Designing a nanobody against bacterial ribonuclease H

The surface this nanobody covers on bacterial ribonuclease H is mostly helical, with oily side chains lying beside polar and charged ones. All structures and effects on binding here are computed, and none has been measured.

Target sequence: MNEWEAYVDGSYYNHKVGYGAVIIHKNKVKSELFGSVPEEFSHSRQVGGELFAVIQVVKWCQKENITKITIYFDYWGIQKWVTGDWKTNISLTKNYTDFINHSPIQIHWQKVKSHSGNLWNQRADELAKKGANGIG

Starting nanobody: QVQLVESGGGLVQSGDSLRLSCTASGRSIRNFILGWYRQAPGKRRELVADIQVGDIPDYADSVKGRFTISRDNTKDTVYLQMNSLKPEDTAVYYCNALYLRVIKQYWGKGTQVTVSS

This is the structural model for those sequences.
Amino acid sequence: MNEWEAYVDGSYYNHKVGYGAVIIHKNKVKSELFGSVPEEFSHSRQVGGELFAVIQVVKWCQKENITKITIYFDYWGIQKWVTGDWKTNISLTKNYTDFINHSPIQIHWQKVKSHSGNLWNQRADELAKKGANGIG
Amino acid sequence: QVQLVESGGGLVQSGDSLRLSCTASGRSIRNFILGWYRQAPGKRRELVADIQVGDIPDYADSVKGRFTISRDNTKDTVYLQMNSLKPEDTAVYYCNALYLRVIKQYWGKGTQVTVSS
Repeated sequence: MNEWEAYVDGSYYNHKVGYGAVIIHKNKVKSELFGSVPEEFSHSRQVGGELFAVIQVVKWCQKENITKITIYFDYWGIQKWVTGDWKTNISLTKNYTDFINHSPIQIHWQKVKSHSGNLWNQRADELAKKGANGIG
Repeated sequence: QVQLVESGGGLVQSGDSLRLSCTASGRSIRNFILGWYRQAPGKRRELVADIQVGDIPDYADSVKGRFTISRDNTKDTVYLQMNSLKPEDTAVYYCNALYLRVIKQYWGKGTQVTVSS
């Protein structure tokens, strides 16, 4: 089975937040997503960037008519709020959860271990830094 | 609280153009990601185009080169110029606004576009 995969990351650089994602199919990069998130709209810094990267991957799937994807993430809240394992305590996490759970996309969540040396995770981080610099 | 109202849909022939408009009320759209989705009967709702942070437009491959998204923040309006329309563009088109600070979505009620051969 040839599944779609995405690696997501956020970055806080020079008082700006960026997001990055690498979308992969059949072990090949199909798309690279990145952009900025204005600081006044993201008080969770790089965690907010990672959340936004997930949103962008979901929107990309809706654009490309992809119905199933595995998302590799670093911050446990990315998954645990959506699955209900963690309570949503503020408007942001509740709205993120609602966005994901009402999406027509079947998402498989895969936690990326810290310091694993994964090249796709490293690329997503590079894209997030690029997004934070306003090159988006 | 944001309300989105679409207009400009209709019945046209293959090759024609239409311009959709979506006007927001209740709040300025300046800090939103604005987009157009469409849904044909029996199909999933798909993203056609959006305007990302920094006014960077993005398009689905199926409409690239034919459709243009734009916005006018002084009128709180987002537009979709649809040129060279094809029967496969037939769908209900929905305006979408995403407020990034709290990840809140708002949807319009939709406007029908029908393209006959």

Residues are numbered sequentially along each chain, not by an antibody scheme. Each variant is made from the incumbent, the best design so far, and compared with it. Substitutions are always in the binder, in its variable loops CDR1, CDR2 and CDR3.

1. Glutamate goes in place of Asp50, a CDR2 residue that forms a salt bridge with the target's Lys59. The predicted outcome is a loss of affinity, and the starting design remains the incumbent. The variant has no reliable placement on the target. Since the charge is unchanged, the extra methylene may be a poor fit in this arrangement.

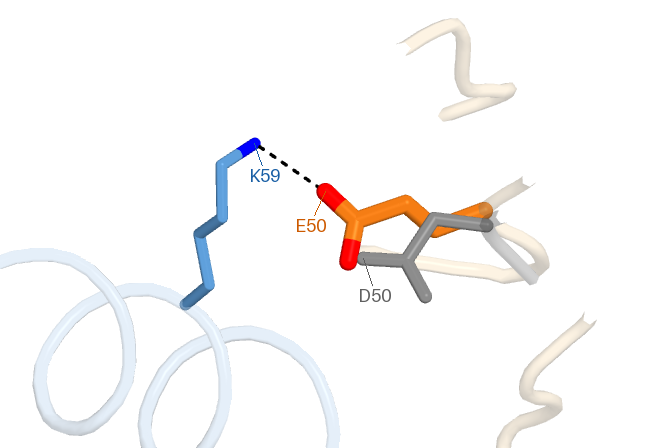
Glutamate in place of Asp50 near target Lys59, with the old side chain gray, the new one orange and target residues blue, as in all close-ups. Dashes in these pictures mark polar contacts in a single prediction; some don't hold up in repeat predictions, and the text doesn't count them.

2. Phenylalanine goes in place of Leu100, which rests against the target's Phe52 from CDR3. This substitution is predicted to improve affinity, and the variant becomes the incumbent. Phe100 keeps that contact and also reaches target Val37 and Phe41. A broad aromatic ring probably covers this oily patch more fully than leucine does.

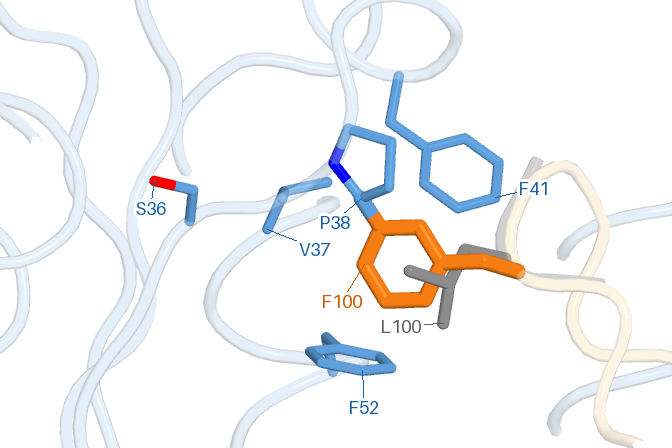
Phenylalanine in place of Leu100, with target Ser36, Val37, Pro38, Phe41 and Phe52.

3. This variant has leucine in place of Asp50, the partner of target Lys59, and tyrosine in place of Phe100, which touches target Val37, Phe41 and Phe52. Under this pair, predicted affinity moves sharply downward, and neither is kept. No trustworthy complex emerges. Leucine cannot form the salt bridge, and tyrosine brings a hydroxyl to an oily patch; either could be responsible.

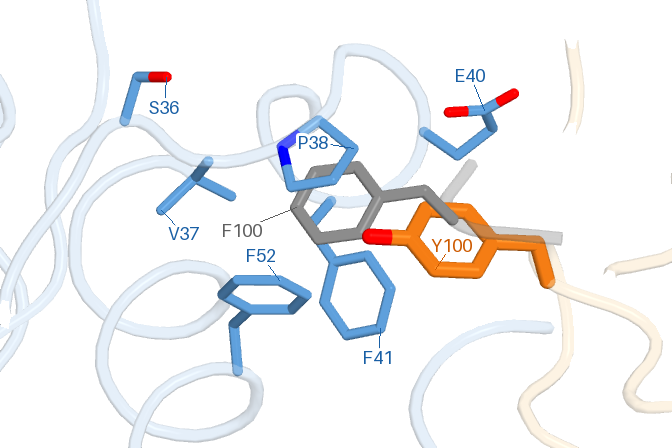
Tyrosine in place of Phe100, with target Ser36, Val37, Pro38, Glu40, Phe41 and Phe52.

4. Arginine in place of Asp50, again facing target Lys59, comes with asparagine in place of Val102, a CDR3 residue that touches target Ser91 and hydrogen-bonds through its backbone to Asn95. The predicted outcome is a large loss of affinity, so the incumbent stays. The binder's position becomes uncertain. Arginine would be expected to repel the lysine, although asparagine's share cannot be separated out.

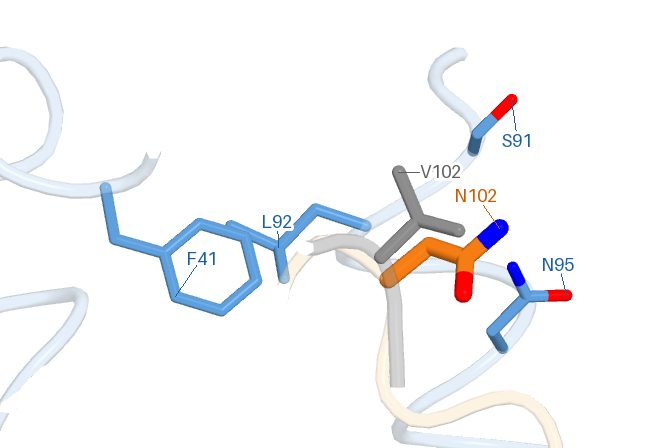
Asparagine in place of Val102, laid onto the earlier pose, with target Phe41, Ser91, Leu92 and Asn95.

5. Valine goes in place of Ile103, the CDR3 residue nestled among the target's Ile55, Leu92, Asn95 and Tyr96. The change is predicted to weaken affinity greatly and is discarded. No convincing binding mode remains. Valine is only one carbon smaller, which suggests that this largely hydrophobic pocket needs to be filled closely.

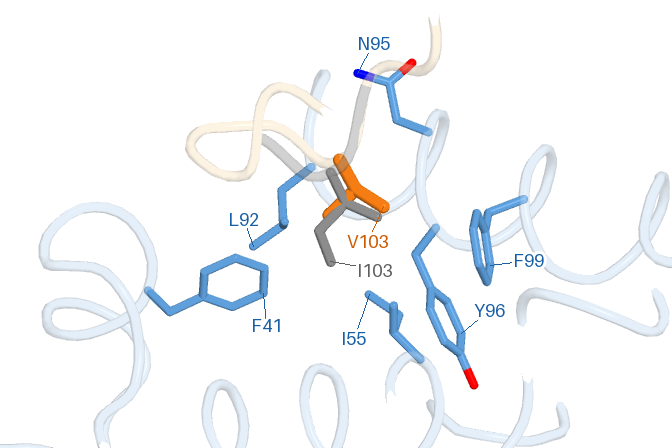
Valine in place of Ile103, with target Phe41, Ile55, Leu92, Asn95, Tyr96 and Phe99.

6. Glycine goes in place of Asp58, which makes a salt bridge from CDR2 to the target's Lys63. Under this substitution, predicted affinity falls steeply, and Asp58 stays. The variant cannot be placed with confidence. Losing the charge pair is a likely cause, and glycine may also loosen the backbone.

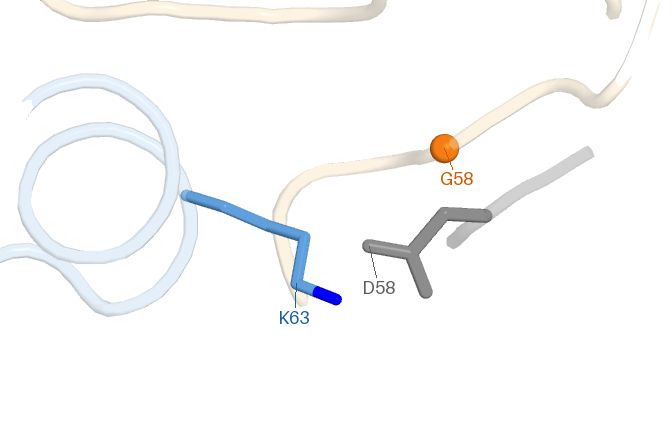
Glycine in place of Asp58, beside target Lys63.

7. Arginine goes in place of Leu98, a CDR3 residue lying against the target's Phe99. The predicted outcome is a large loss of affinity, leaving the incumbent unchanged. The modelled complex is unreliable. A long, charged side chain probably suits this nonpolar contact poorly, especially with the target's positive Lys59 nearby.

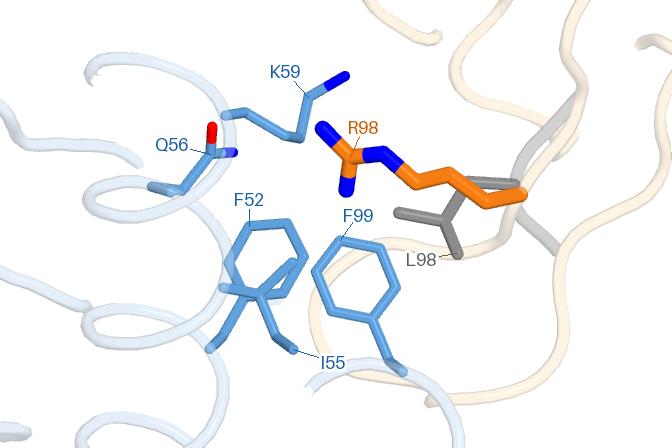
Arginine in place of Leu98, laid onto the earlier pose, with target Phe52, Ile55, Gln56, Lys59 and Phe99.

8. Serine goes in place of Phe32, a CDR1 residue with no consistent target contact, and lysine in place of Arg101, which leans on target Phe41 from CDR3. Together they are predicted to improve affinity, and both are carried forward. Ser32 makes no lasting contact either, Lys101 lies against target Glu40, and the whole binder shifts. Binder Ile33 now touches Lys59, and framework Tyr37 hydrogen-bonds to Gln62 and touches Lys63. The binder's Arg44, Glu46 and Leu47 let go of target Thr67, Asn65 and Lys59, respectively. The new seating may explain the gain, but neither substitution can be credited alone.

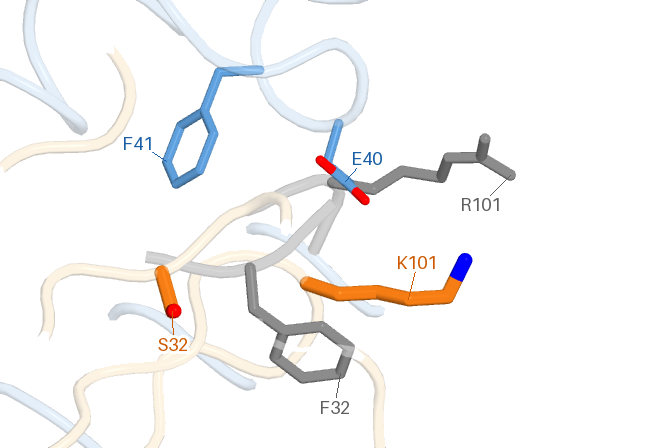
Lysine in place of Arg101 and serine in place of Phe32, with target Glu40 and Phe41.

9. Aspartate goes in place of Ile103, now surrounded by target Phe41, Ile55, Asn95, Tyr96 and Phe99. Under this substitution, predicted affinity drops a long way, and isoleucine is retained. No dependable pose is found. Aspartate is smaller and charged, so it would probably underfill the pocket while paying heavily to shed its water.

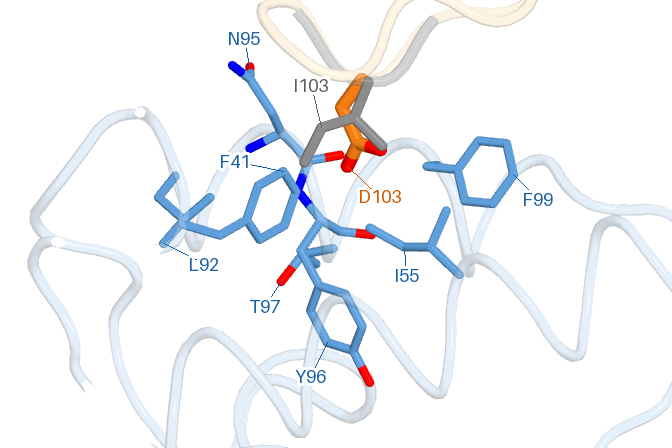
Aspartate in place of Ile103, laid onto the earlier pose, with target Phe41, Ile55, Leu92, Asn95, Tyr96, Thr97 and Phe99.

10. Proline goes in place of Asp58, still paired with target Lys63, and isoleucine in place of Val102, which only grazes target Asn95. The predicted outcome is a large loss of affinity, and both are dropped. Pro58 has no stable target contact, while Ile102 grazes Asn95 as valine does. The missing salt bridge fits the earlier glycine result, although proline's rigidity or the second substitution could contribute.

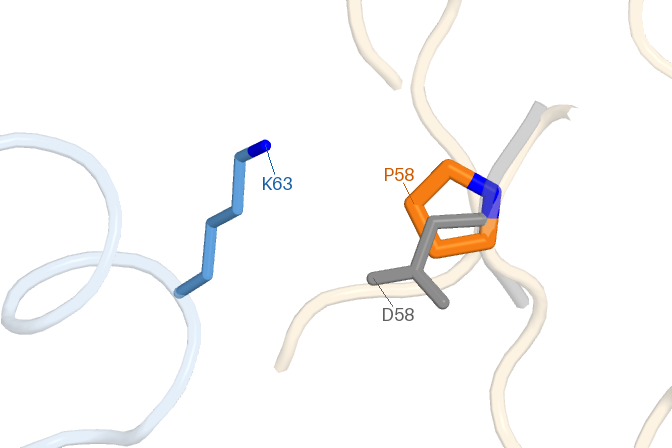
Proline in place of Asp58, beside target Lys63.

11. Asparagine goes in place of Gln52, which hydrogen-bonds from CDR2 to target Gln56, and leucine in place of Phe100, now against target Pro38 and Phe52. The pair is predicted to weaken affinity severely and is set aside. The binder has no well-defined pose. Both side chains shrink: asparagine may fall short of its partner, and leucine undoes the substitution favored in variant 2.

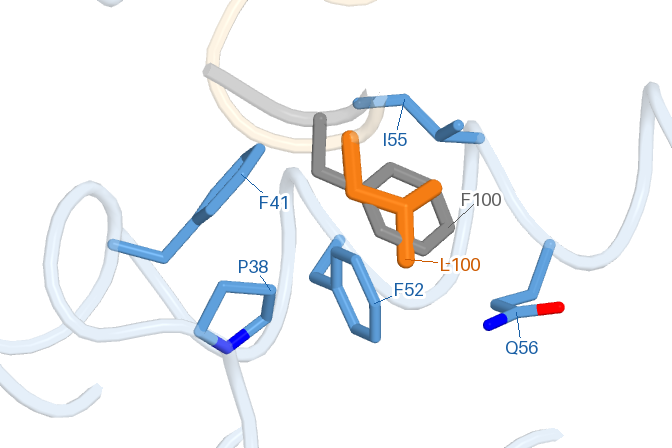
Leucine in place of Phe100, laid onto the earlier pose, with target Pro38, Phe41, Phe52, Ile55 and Gln56.

12. Glutamate goes in place of Asp50, which in this incumbent lies against target Lys63 and forms a salt bridge with it. Under this substitution, predicted affinity moves upward, giving a new incumbent. Glu50 keeps both interactions. Elsewhere, binder Val53 meets target Phe52, Phe100 meets Glu40, and the backbone of Lys101 hydrogen-bonds to Asn95, while Ile33 leaves Lys59. The same substitution loses in variant 1, where the partner is Lys59, so the best length for this acid seems to depend on how the binder sits.

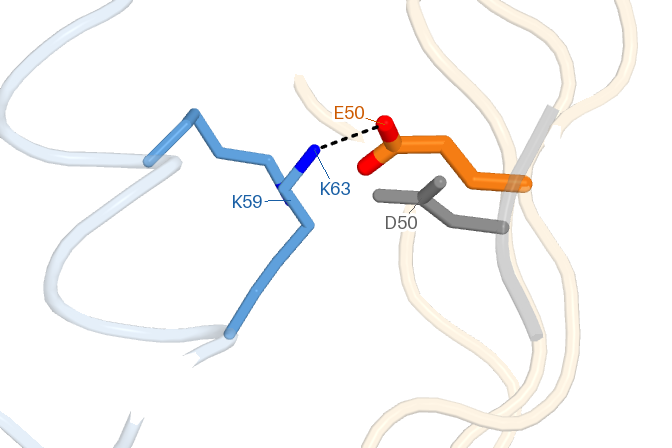
Glutamate in place of Asp50, with target Lys59 and Lys63.

13. Isoleucine goes in place of Gln52, the hydrogen-bond partner of target Gln56. The predicted outcome is a loss of affinity, and glutamine stays. Ile52 makes no sustained contact with the target. Binder Asn31 gains a hydrogen bond to target Glu40, but this apparently fails to make up for the one that isoleucine cannot form.

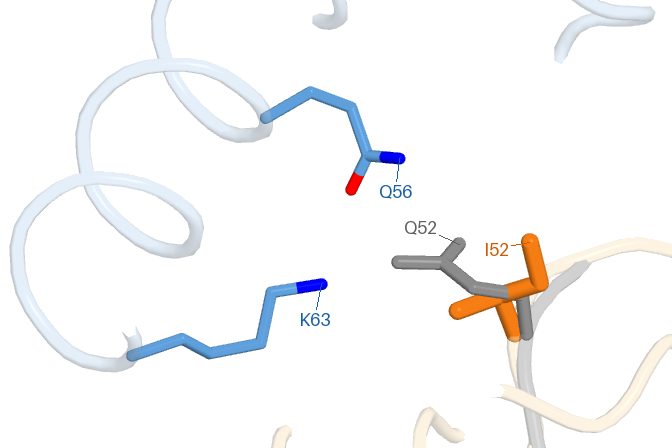
Isoleucine in place of Gln52, with target Gln56 and Lys63.

14. Tryptophan goes in place of Lys101, whose backbone hydrogen-bonds to target Asn95, and leucine in place of Val102, which brushes that same residue. These substitutions are predicted to weaken affinity greatly, and neither is adopted. No credible pose results. Added bulk might disturb the loop, but the earlier contacts offer no clear explanation.

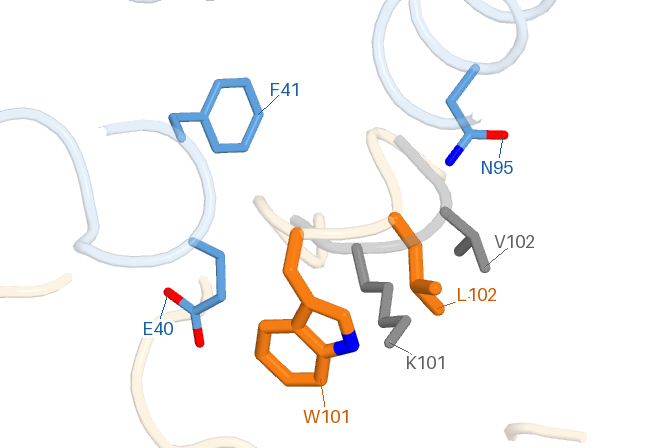
Tryptophan in place of Lys101 and leucine in place of Val102, with target Glu40, Phe41 and Asn95.

15. Tyrosine goes in place of Leu98, which touches target Lys59 and Phe99, and asparagine in place of Lys101, with its backbone bond to target Asn95. Under this pair, predicted affinity moves far downward, and the incumbent stands. The binder's placement is again doubtful. Tyrosine may be too bulky here, or asparagine may alter the loop; the two effects cannot be told apart.

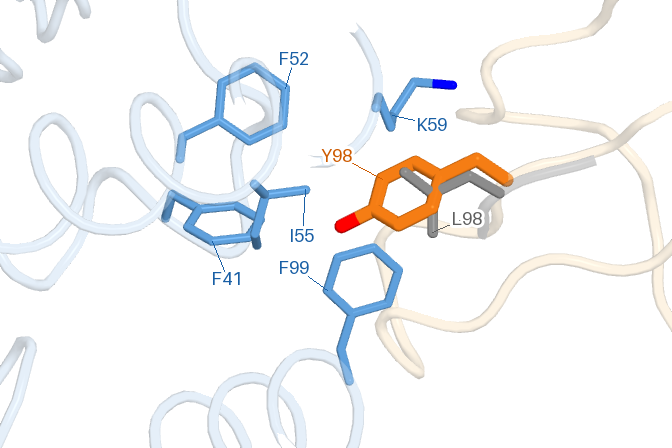
Tyrosine in place of Leu98, with target Phe41, Phe52, Ile55, Lys59 and Phe99.

16. Phenylalanine goes in place of Glu50, which lies along target Lys63 and pairs with its charge. The predicted outcome is a loss of affinity, so glutamate is kept. Phe50 rests on Lys59 and Lys63 without a salt bridge. Binder Leu47 and Asp58 gain contact with target Gln62 and Lys63, but Tyr37 leaves Lys63, Arg44 and Arg45 leave Asn65, and binder Asp61 comes close to the like-charged target Glu64. Packing on the lysines appears to be an inadequate replacement for pairing charges.

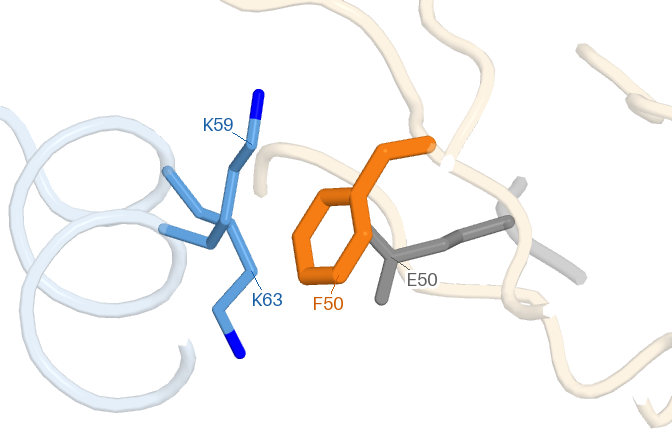
Phenylalanine in place of Glu50, with target Lys59 and Lys63.

The best design overall is variant 12, carrying Ser32, Glu50, Phe100 and Lys101. Its modelled interface is confident, and it is predicted to bind far better than the starting nanobody.

Final sequence: QVQLVESGGGLVQSGDSLRLSCTASGRSIRNSILGWYRQAPGKRRELVAEIQVGDIPDYADSVKGRFTISRDNTKDTVYLQMNSLKPEDTAVYYCNALYFKVIKQYWGKGTQVTVSS

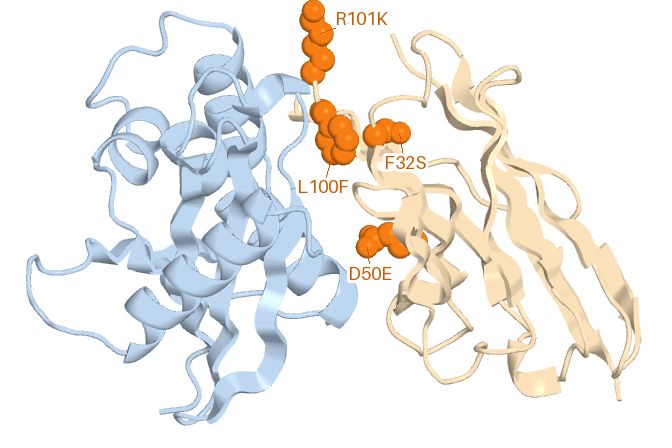
The final complex, with the target pale blue, the binder pale orange and side chains that differ from the start as orange spheres.

The predictions favor a binder that covers the target's hydrophobic patch closely with CDR3. That means isoleucine at 103 among target Phe41, Ile55, Tyr96 and Phe99, phenylalanine at 100 over Pro38 and Phe52, and leucine at 98 against Phe99 and Lys59. The neighboring backbone bonds to target Asn95. Ser32 and Lys101 are supported only as a pair.

On the polar side, the predictions favor glutamine at 52 for target Gln56 and an acid at 50, with glutamate preferred when its partner is Lys63. Asp58 is also worth keeping, although its salt bridge is not among the final contacts. Binder Asn96 and Gln105 hydrogen-bond to target Lys59, while framework Tyr37, Arg44, Arg45, Leu47 and Trp107 cover Gln62, Lys63 and Asn65. The changes to avoid, on these predictions, are shrinking Ile103, putting charge at 98 or 103, making position 52 nonpolar, and removing the acids near the target's lysines.